# A minibinder against an FAD-dependent oxidoreductase domain

The starting design is a 63-residue minibinder that lays two strands and two helices against an FAD-dependent oxidoreductase domain-containing protein from Actinomycetes. Every structure here is modelled, and every verdict on binding is a prediction from that modelling, not a measurement.

Target sequence: MACERAGVVFHRVWAERLFLVRGRAAGVVTRDGAELAAGQIVLAGGSLSGQLAGVPDDVLPPVRPVKGQVLRLTVPKRYAPFLSRTVRAVVRGSQIYLVPRESGELVVGATSEELGWDTTVTAGGVYELLRDAHELVPGITELPLTETRAGLRPGSPDNAPLLGPTELDGLLLATGHFRNGVLLTPVTGDAMAHVLTTGELPDEARPFTPRRFSTAVLTEQSA

Starting binder: HHSDGFGLNAILLVDKETGRLEHAFLEGNEEPIDEFIRIVEAAEPDDLAAAALNLVAEVDASF

A model of the two together, with the target as the first chain:
Amino acid sequence: MACERAGVVFHRVWAERLFLVRGRAAGVVTRDGAELAAGQIVLAGGSLSGQLAGVPDDVLPPVRPVKGQVLRLTVPKRYAPFLSRTVRAVVRGSQIYLVPRESGELVVGATSEELGWDTTVTAGGVYELLRDAHELVPGITELPLTETRAGLRPGSPDNAPLLGPTELDGLLLATGHFRNGVLLTPVTGDAMAHVLTTGELPDEARPFTPRRFSTAVLTEQSA
Amino acid sequence: HHSDGFGLNAILLVDKETGRLEHAFLEGNEEPIDEFIRIVEAAEPDDLAAAALNLVAEVDASF
């Protein structure tokens, strides 16, 4: 359902497709067939970035879904603060993080599984996370487990984000952050603000250009 | 229909001349979507797209 706030129309559904005018991205078509024109379209679709119809195949973001399972634990008030800072570690060759929240929750994550569009929470994933978390902080398995979730991370071929203009004039990307979104948040916002006003990526974001995967660049490097 | 599990995914329609965010198509969990809308409502007009894109990147990495 769409609603308008601050002069922005928010649609709680995905757009049906991109449409082009004279070889330029010109807007999107809604699920009910309305054309919404825009001078610039930013596709920040995460793992869904390759799912927007109407984007030419050679411009589609090369983004693959990578499943991550996470656990949400609750820290009872009598044990607060259980952890005062984020803990990141490698246990048995796998990365794990323990993230305390202001709410009193503790997030344990995450698995990394290339299983396509599967978002099932599995007993094996839950076991792996609890086992590794316990090795880091033995008391953690005494905490209530309040939620399990699985989701799909957007992975590009080099696991770096895709930021800025594509080969399709009028279409820009901000996707493919994989596991690095927190570290790259200031870069993403700053770079995209700059490119939306000037038309060009700032120097510090140039390595993240979607054009690094273009057919012309790949052919030149192979020669 | 499998939207995700985690994150916040967006398509942003931006006016090229003014830089204003005009439409946002949002897919994801309710809480991140509500936070996106709240942040955009609080942002200055020139900052809307940047604020929105920082949130999308942050939510994707939280899991």

The binder's first strand pairs with the backbone of target Q40, V42 and A44, and its second with target V9, H11 and V13. Helix 1 covers target F10, while helix 2 lies along target T185 to M192. Each trial makes substitutions in the best binder so far, called the reference.

## The N-terminal loop and the strands

What does F6Y do, given that binder F6 rests against target G68, V70 and R149 to G151? Predicted affinity stays about level, and the reference stands. The tyrosine finds no stable contact, which suggests that this loop's packing contributes little here.

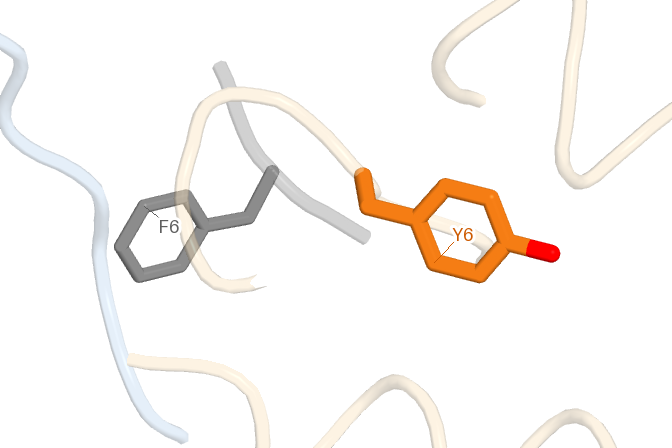
F6Y is shown with the old binder laid onto the new pose, the old side chain gray and the new orange; target residues, blue in close-ups, are too distant to appear. The close-ups each come from a single predicted structure, whose polar contacts are dashed; only those that persist from model to model count as bonds in the text.

How does V14I/K16A fare, when binder V14 pairs with the backbone of target Q40 and binder K16 touches target G39 and Q40 near R24? It matches the reference in silico and is not kept. The isoleucine adds packing against target Q40 and L196, and the alanine removes a like-charge pairing, apparently with little net effect.

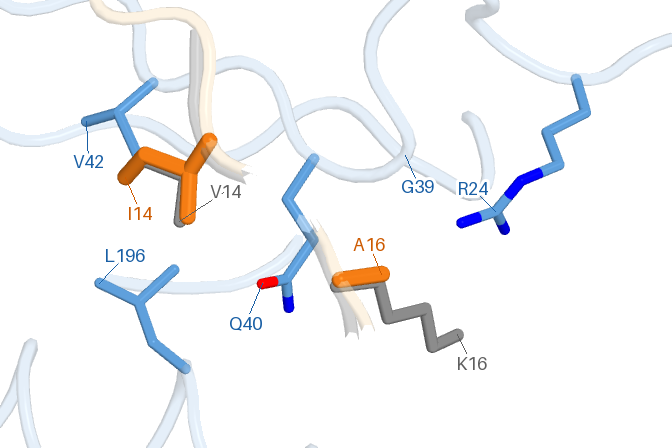
V14I/K16A is shown with target R24, G39, Q40, V42 and L196.

Binder L13 nestles among target V28, L36, A38 and I41, and binder L26 pairs with the backbone of target H11 and V13, so what follows from L13Y/L26E? Predicted affinity decreases sharply, and the pair is dropped. The binder can no longer be placed reliably. Tyrosine may be too large and polar for that hydrophobic patch, or glutamate may unsettle the second strand; their effects cannot be separated.

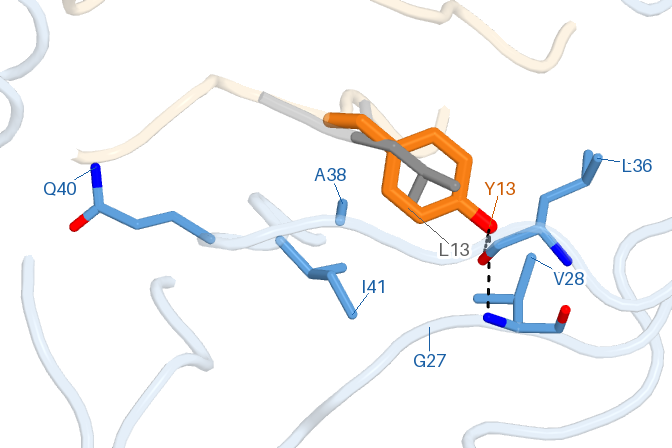
L13Y is shown among target V28, L36, A38 and I41.

What about G5V/F6Y, where binder G5 grazes target R149 to G151 and binder F6 lies against the same stretch? Predicted binding is essentially unchanged, so the starting design remains the reference. Valine makes no lasting contact, while tyrosine stays against that stretch. The loop seems to tolerate several arrangements.

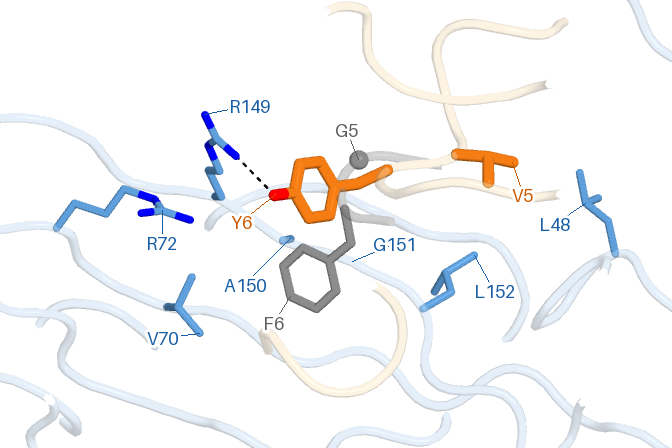
G5V/F6Y is shown near target V70, R72 and R149 to L152.

## The helices and their neighbouring strands

In helix 2, binder D60 only brushes target G46, P154 and F178; what does D60E change? It is predicted to boost binding and joins the reference. The glutamate packs against target P154 and T175, hydrogen-bonds to T175 and H177, and also bonds to the backbone of target G176 and H177. The charge is the same, so the likely cause is reach: an extra methylene brings the carboxylate to these donors.

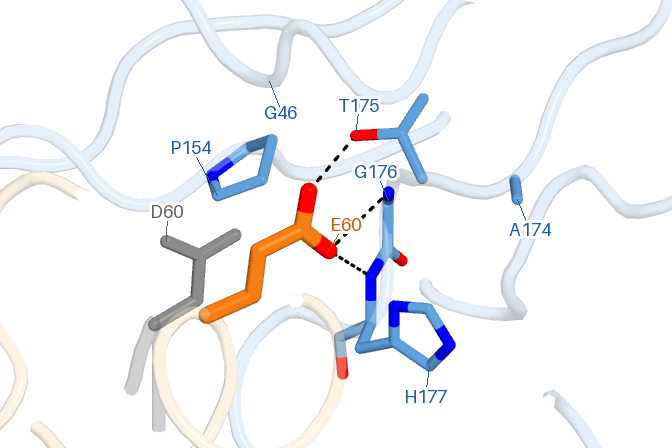
D60E is shown with target G46, P154 and A174 to H177.

Does I37K matter, given that binder I37 leans on target F10? Predicted affinity hardly moves, and isoleucine stays. Lysine still touches F10, probably through its aliphatic stem. Its charge sits near target R12, whose salt bridge with binder D34 disappears at no evident net cost.

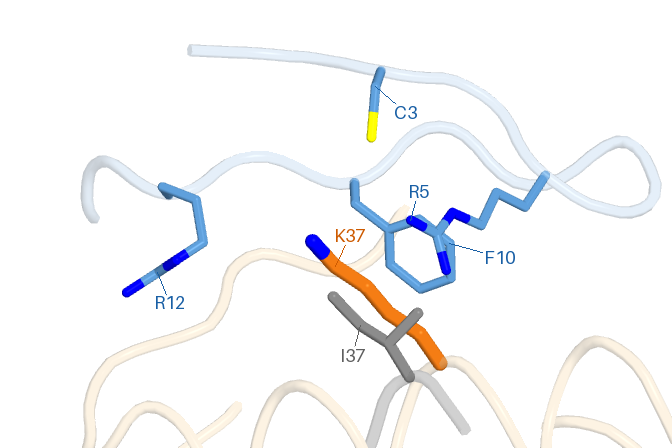
I37K is shown with target C3, R5, F10 and R12.

Binder E41 both lies against target R5 and forms a salt bridge with it, so how does E41L compare? The two designs are about even in silico, and the reference holds. Leucine gives up the bridge but touches target R5 and F10, so packing may compensate.

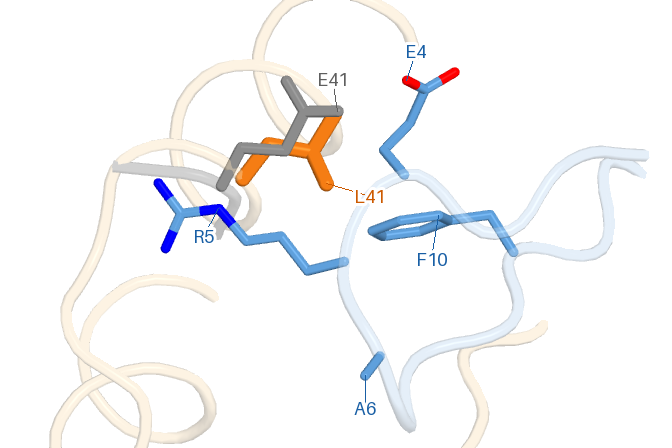
E41L is shown beside target E4, R5, A6 and F10.

What happens with A10I, where binder A10 pairs with the backbone of target A44? Predicted binding stays much the same, and alanine is retained. Isoleucine adds packing on A44 and a backbone bond to target G45, but binder F36 loses target F10 and binder L53 loses target V42. Gains and losses may cancel.

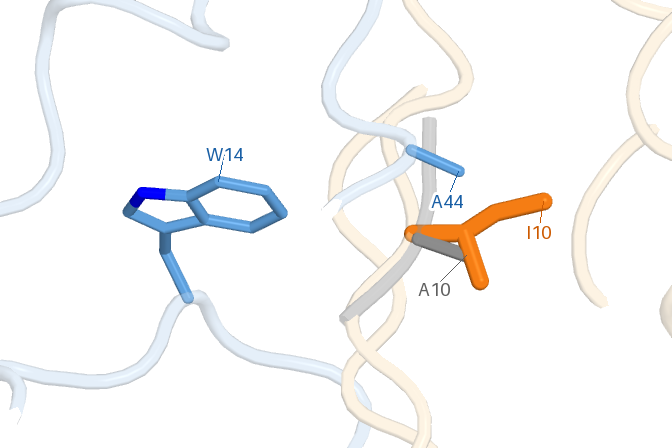
A10I is shown with target W14 and A44.

How does E41M do in place of the glutamate that bridges to target R5? It leaves predicted affinity about where it was and is set aside. Methionine keeps only the packing against R5. Together with E41L, this suggests that the salt bridge is dispensable.

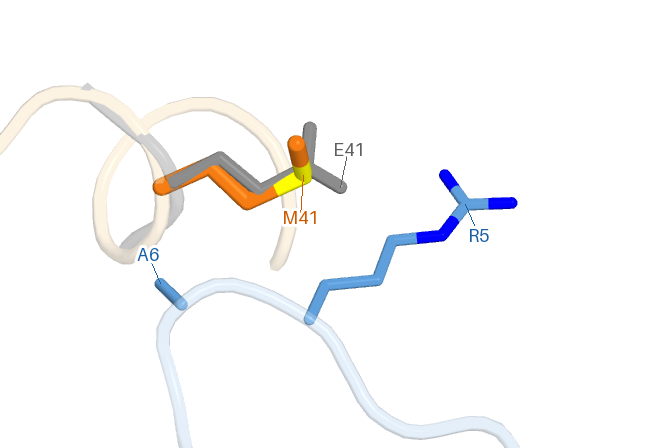
E41M is shown beside target R5 and A6.

What comes of E22D/E27Q, when binder E22 pairs with the backbone of target V9 and binder E27 touches target W14 and L48? The variant ties with the reference in silico and is not adopted. Aspartate preserves the backbone pairing, while glutamine keeps W14 and trades L48 for a hydrogen bond to target Q51. Both remain polar, which may explain the tolerance.

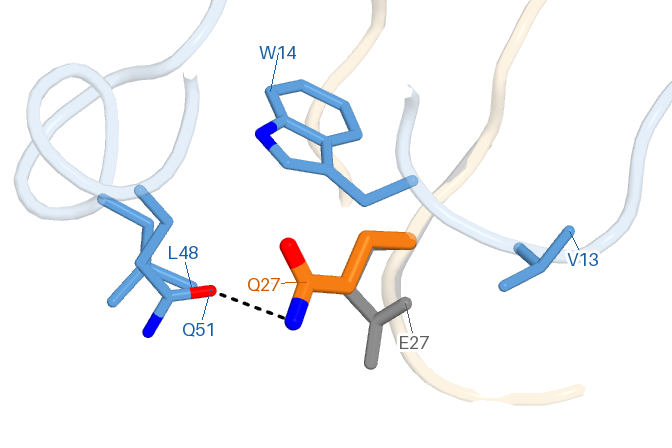
E27Q is shown with target V13, W14, L48 and Q51.

Binder A50 sits against target G189; what is the effect of A50S? The variant outperforms the reference in silico and replaces it. Serine keeps the packing and hydrogen-bonds to the G189 backbone, while binder E31 gains a salt bridge with target R101. A small side chain plausibly suits this close approach, though the contacts alone do not establish the cause of the gain.

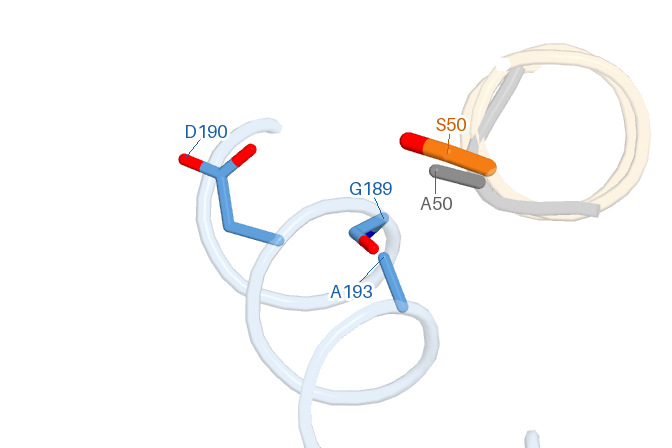
A50S is shown with target G189, D190 and A193.

What does E22L do where binder E22 pairs with the backbone of target V9? It is predicted to diminish binding, so glutamate stays. The backbone bond survives, leaving no local explanation, although elsewhere binder N9 loses target L48 and binder E31 loses target R101. Since aspartate is tolerated in E22D/E27Q, this position may prefer a polar or acidic side chain.

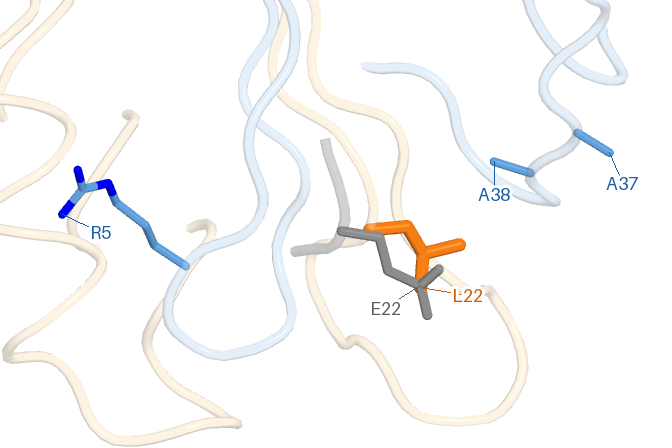
E22L is shown near target R5, A37 and A38.

Binder V40 helps cover target F10, so how does V40L perform? There is no clear shift in predicted affinity, and valine remains. Leucine also touches F10, suggesting room for either aliphatic side chain. The hydrogen bond from binder S50 and the bridge from binder E31 both vanish, so neither looks essential.

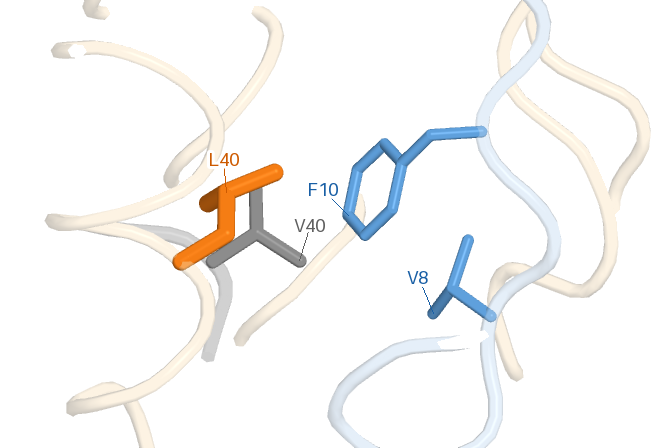
V40L is shown with target V8 and F10.

## The loop, helix 2 and the first strand

What results from F6Y/L48N, with binder F6 against target V70 and R149 to G151, and binder L48 just skimming target V8? Predicted affinity increases, and both substitutions enter the reference. Tyrosine packs against and hydrogen-bonds to target R149 and pairs with the backbone of target A150; asparagine still only skims V8. Binder G5 also gains a backbone hydrogen bond to target T119, and binder E31 a salt bridge to target R149. A reseated loop may be responsible, but F6Y alone is neutral in the starting design and L48N is never isolated, so the credit belongs to the pair.

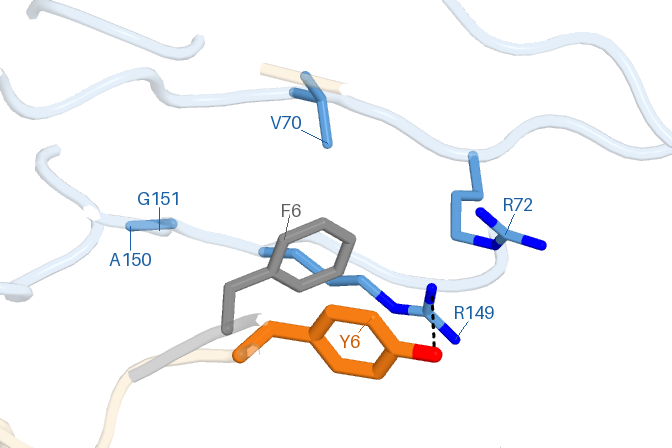
F6Y is shown with target V70, R72, R149, A150 and G151.

With binder S50 now resting on target G189 and A193, what does the reversal S50A do? It performs about as well in silico, and the reference keeps serine. Alanine touches the same residues. Serine already lacks its hydrogen bond in this reference, so its earlier advantage may depend on the surrounding pose.

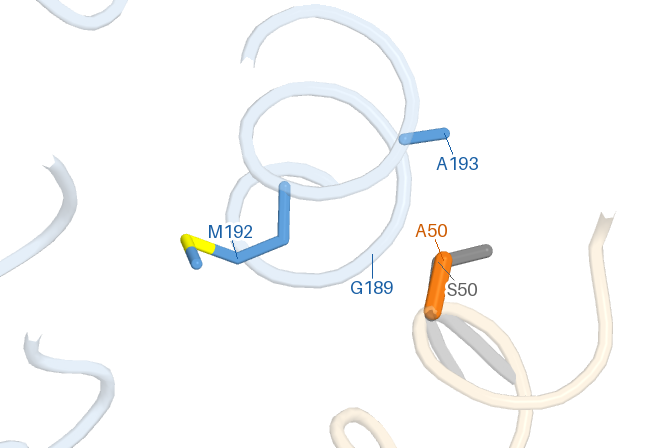
S50A is shown with target G189, M192 and A193.

How does I11V/R20K compare, when binder I11 touches target W14 and L52 and binder R20 has no regular partner? Predicted binding holds steady, and neither substitution is kept. Valine retains W14 but loses L52, and lysine stays free of the target. The L52 contact therefore seems expendable.

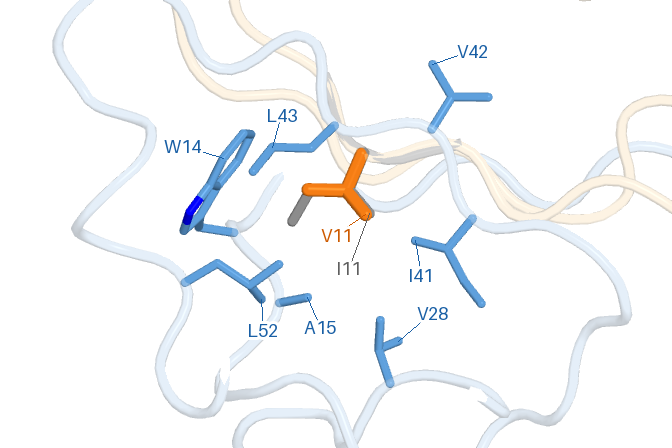
I11V is shown among target W14, V28, I41, L43 and L52.

## The whole interface

The best design carries F6Y/L48N/A50S/D60E and outperforms the start in silico by a wide margin.

Its sequence: HHSDGYGLNAILLVDKETGRLEHAFLEGNEEPIDEFIRIVEAAEPDDNASAALNLVAEVEASF

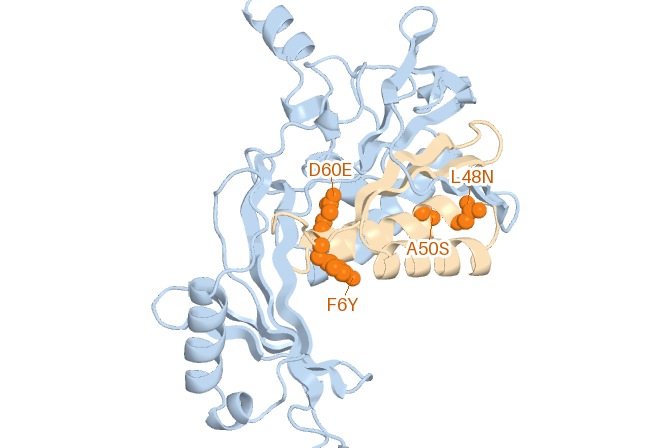
The final complex is shown with the target pale blue, the binder pale orange and the F6Y/L48N/A50S/D60E side chains as orange spheres.

The predictions favor a binder whose strands pair with target V9 to V13 and Q40 to A44, supported by hydrophobic side chains. Binder L13 and F25 cover the patch around target V28 and L36, binder I11 meets target W14, and binder F36, I37 and V40 surround target F10. Extra bulk at binder positions 10 and 40 brings no predicted gain, and position 41 does not need its charge.

The clearest preference is for glutamate at binder position 60, long enough to reach target T175 to H177. Position 50 suits a small residue, with serine matching or beating alanine depending on context. Binder Y6 is favored together with N48, in a pose that sets the loop against target R149 and A150. The predictions argue against leucine at binder position 22 and, most strongly, against combining tyrosine at 13 with glutamate at 26.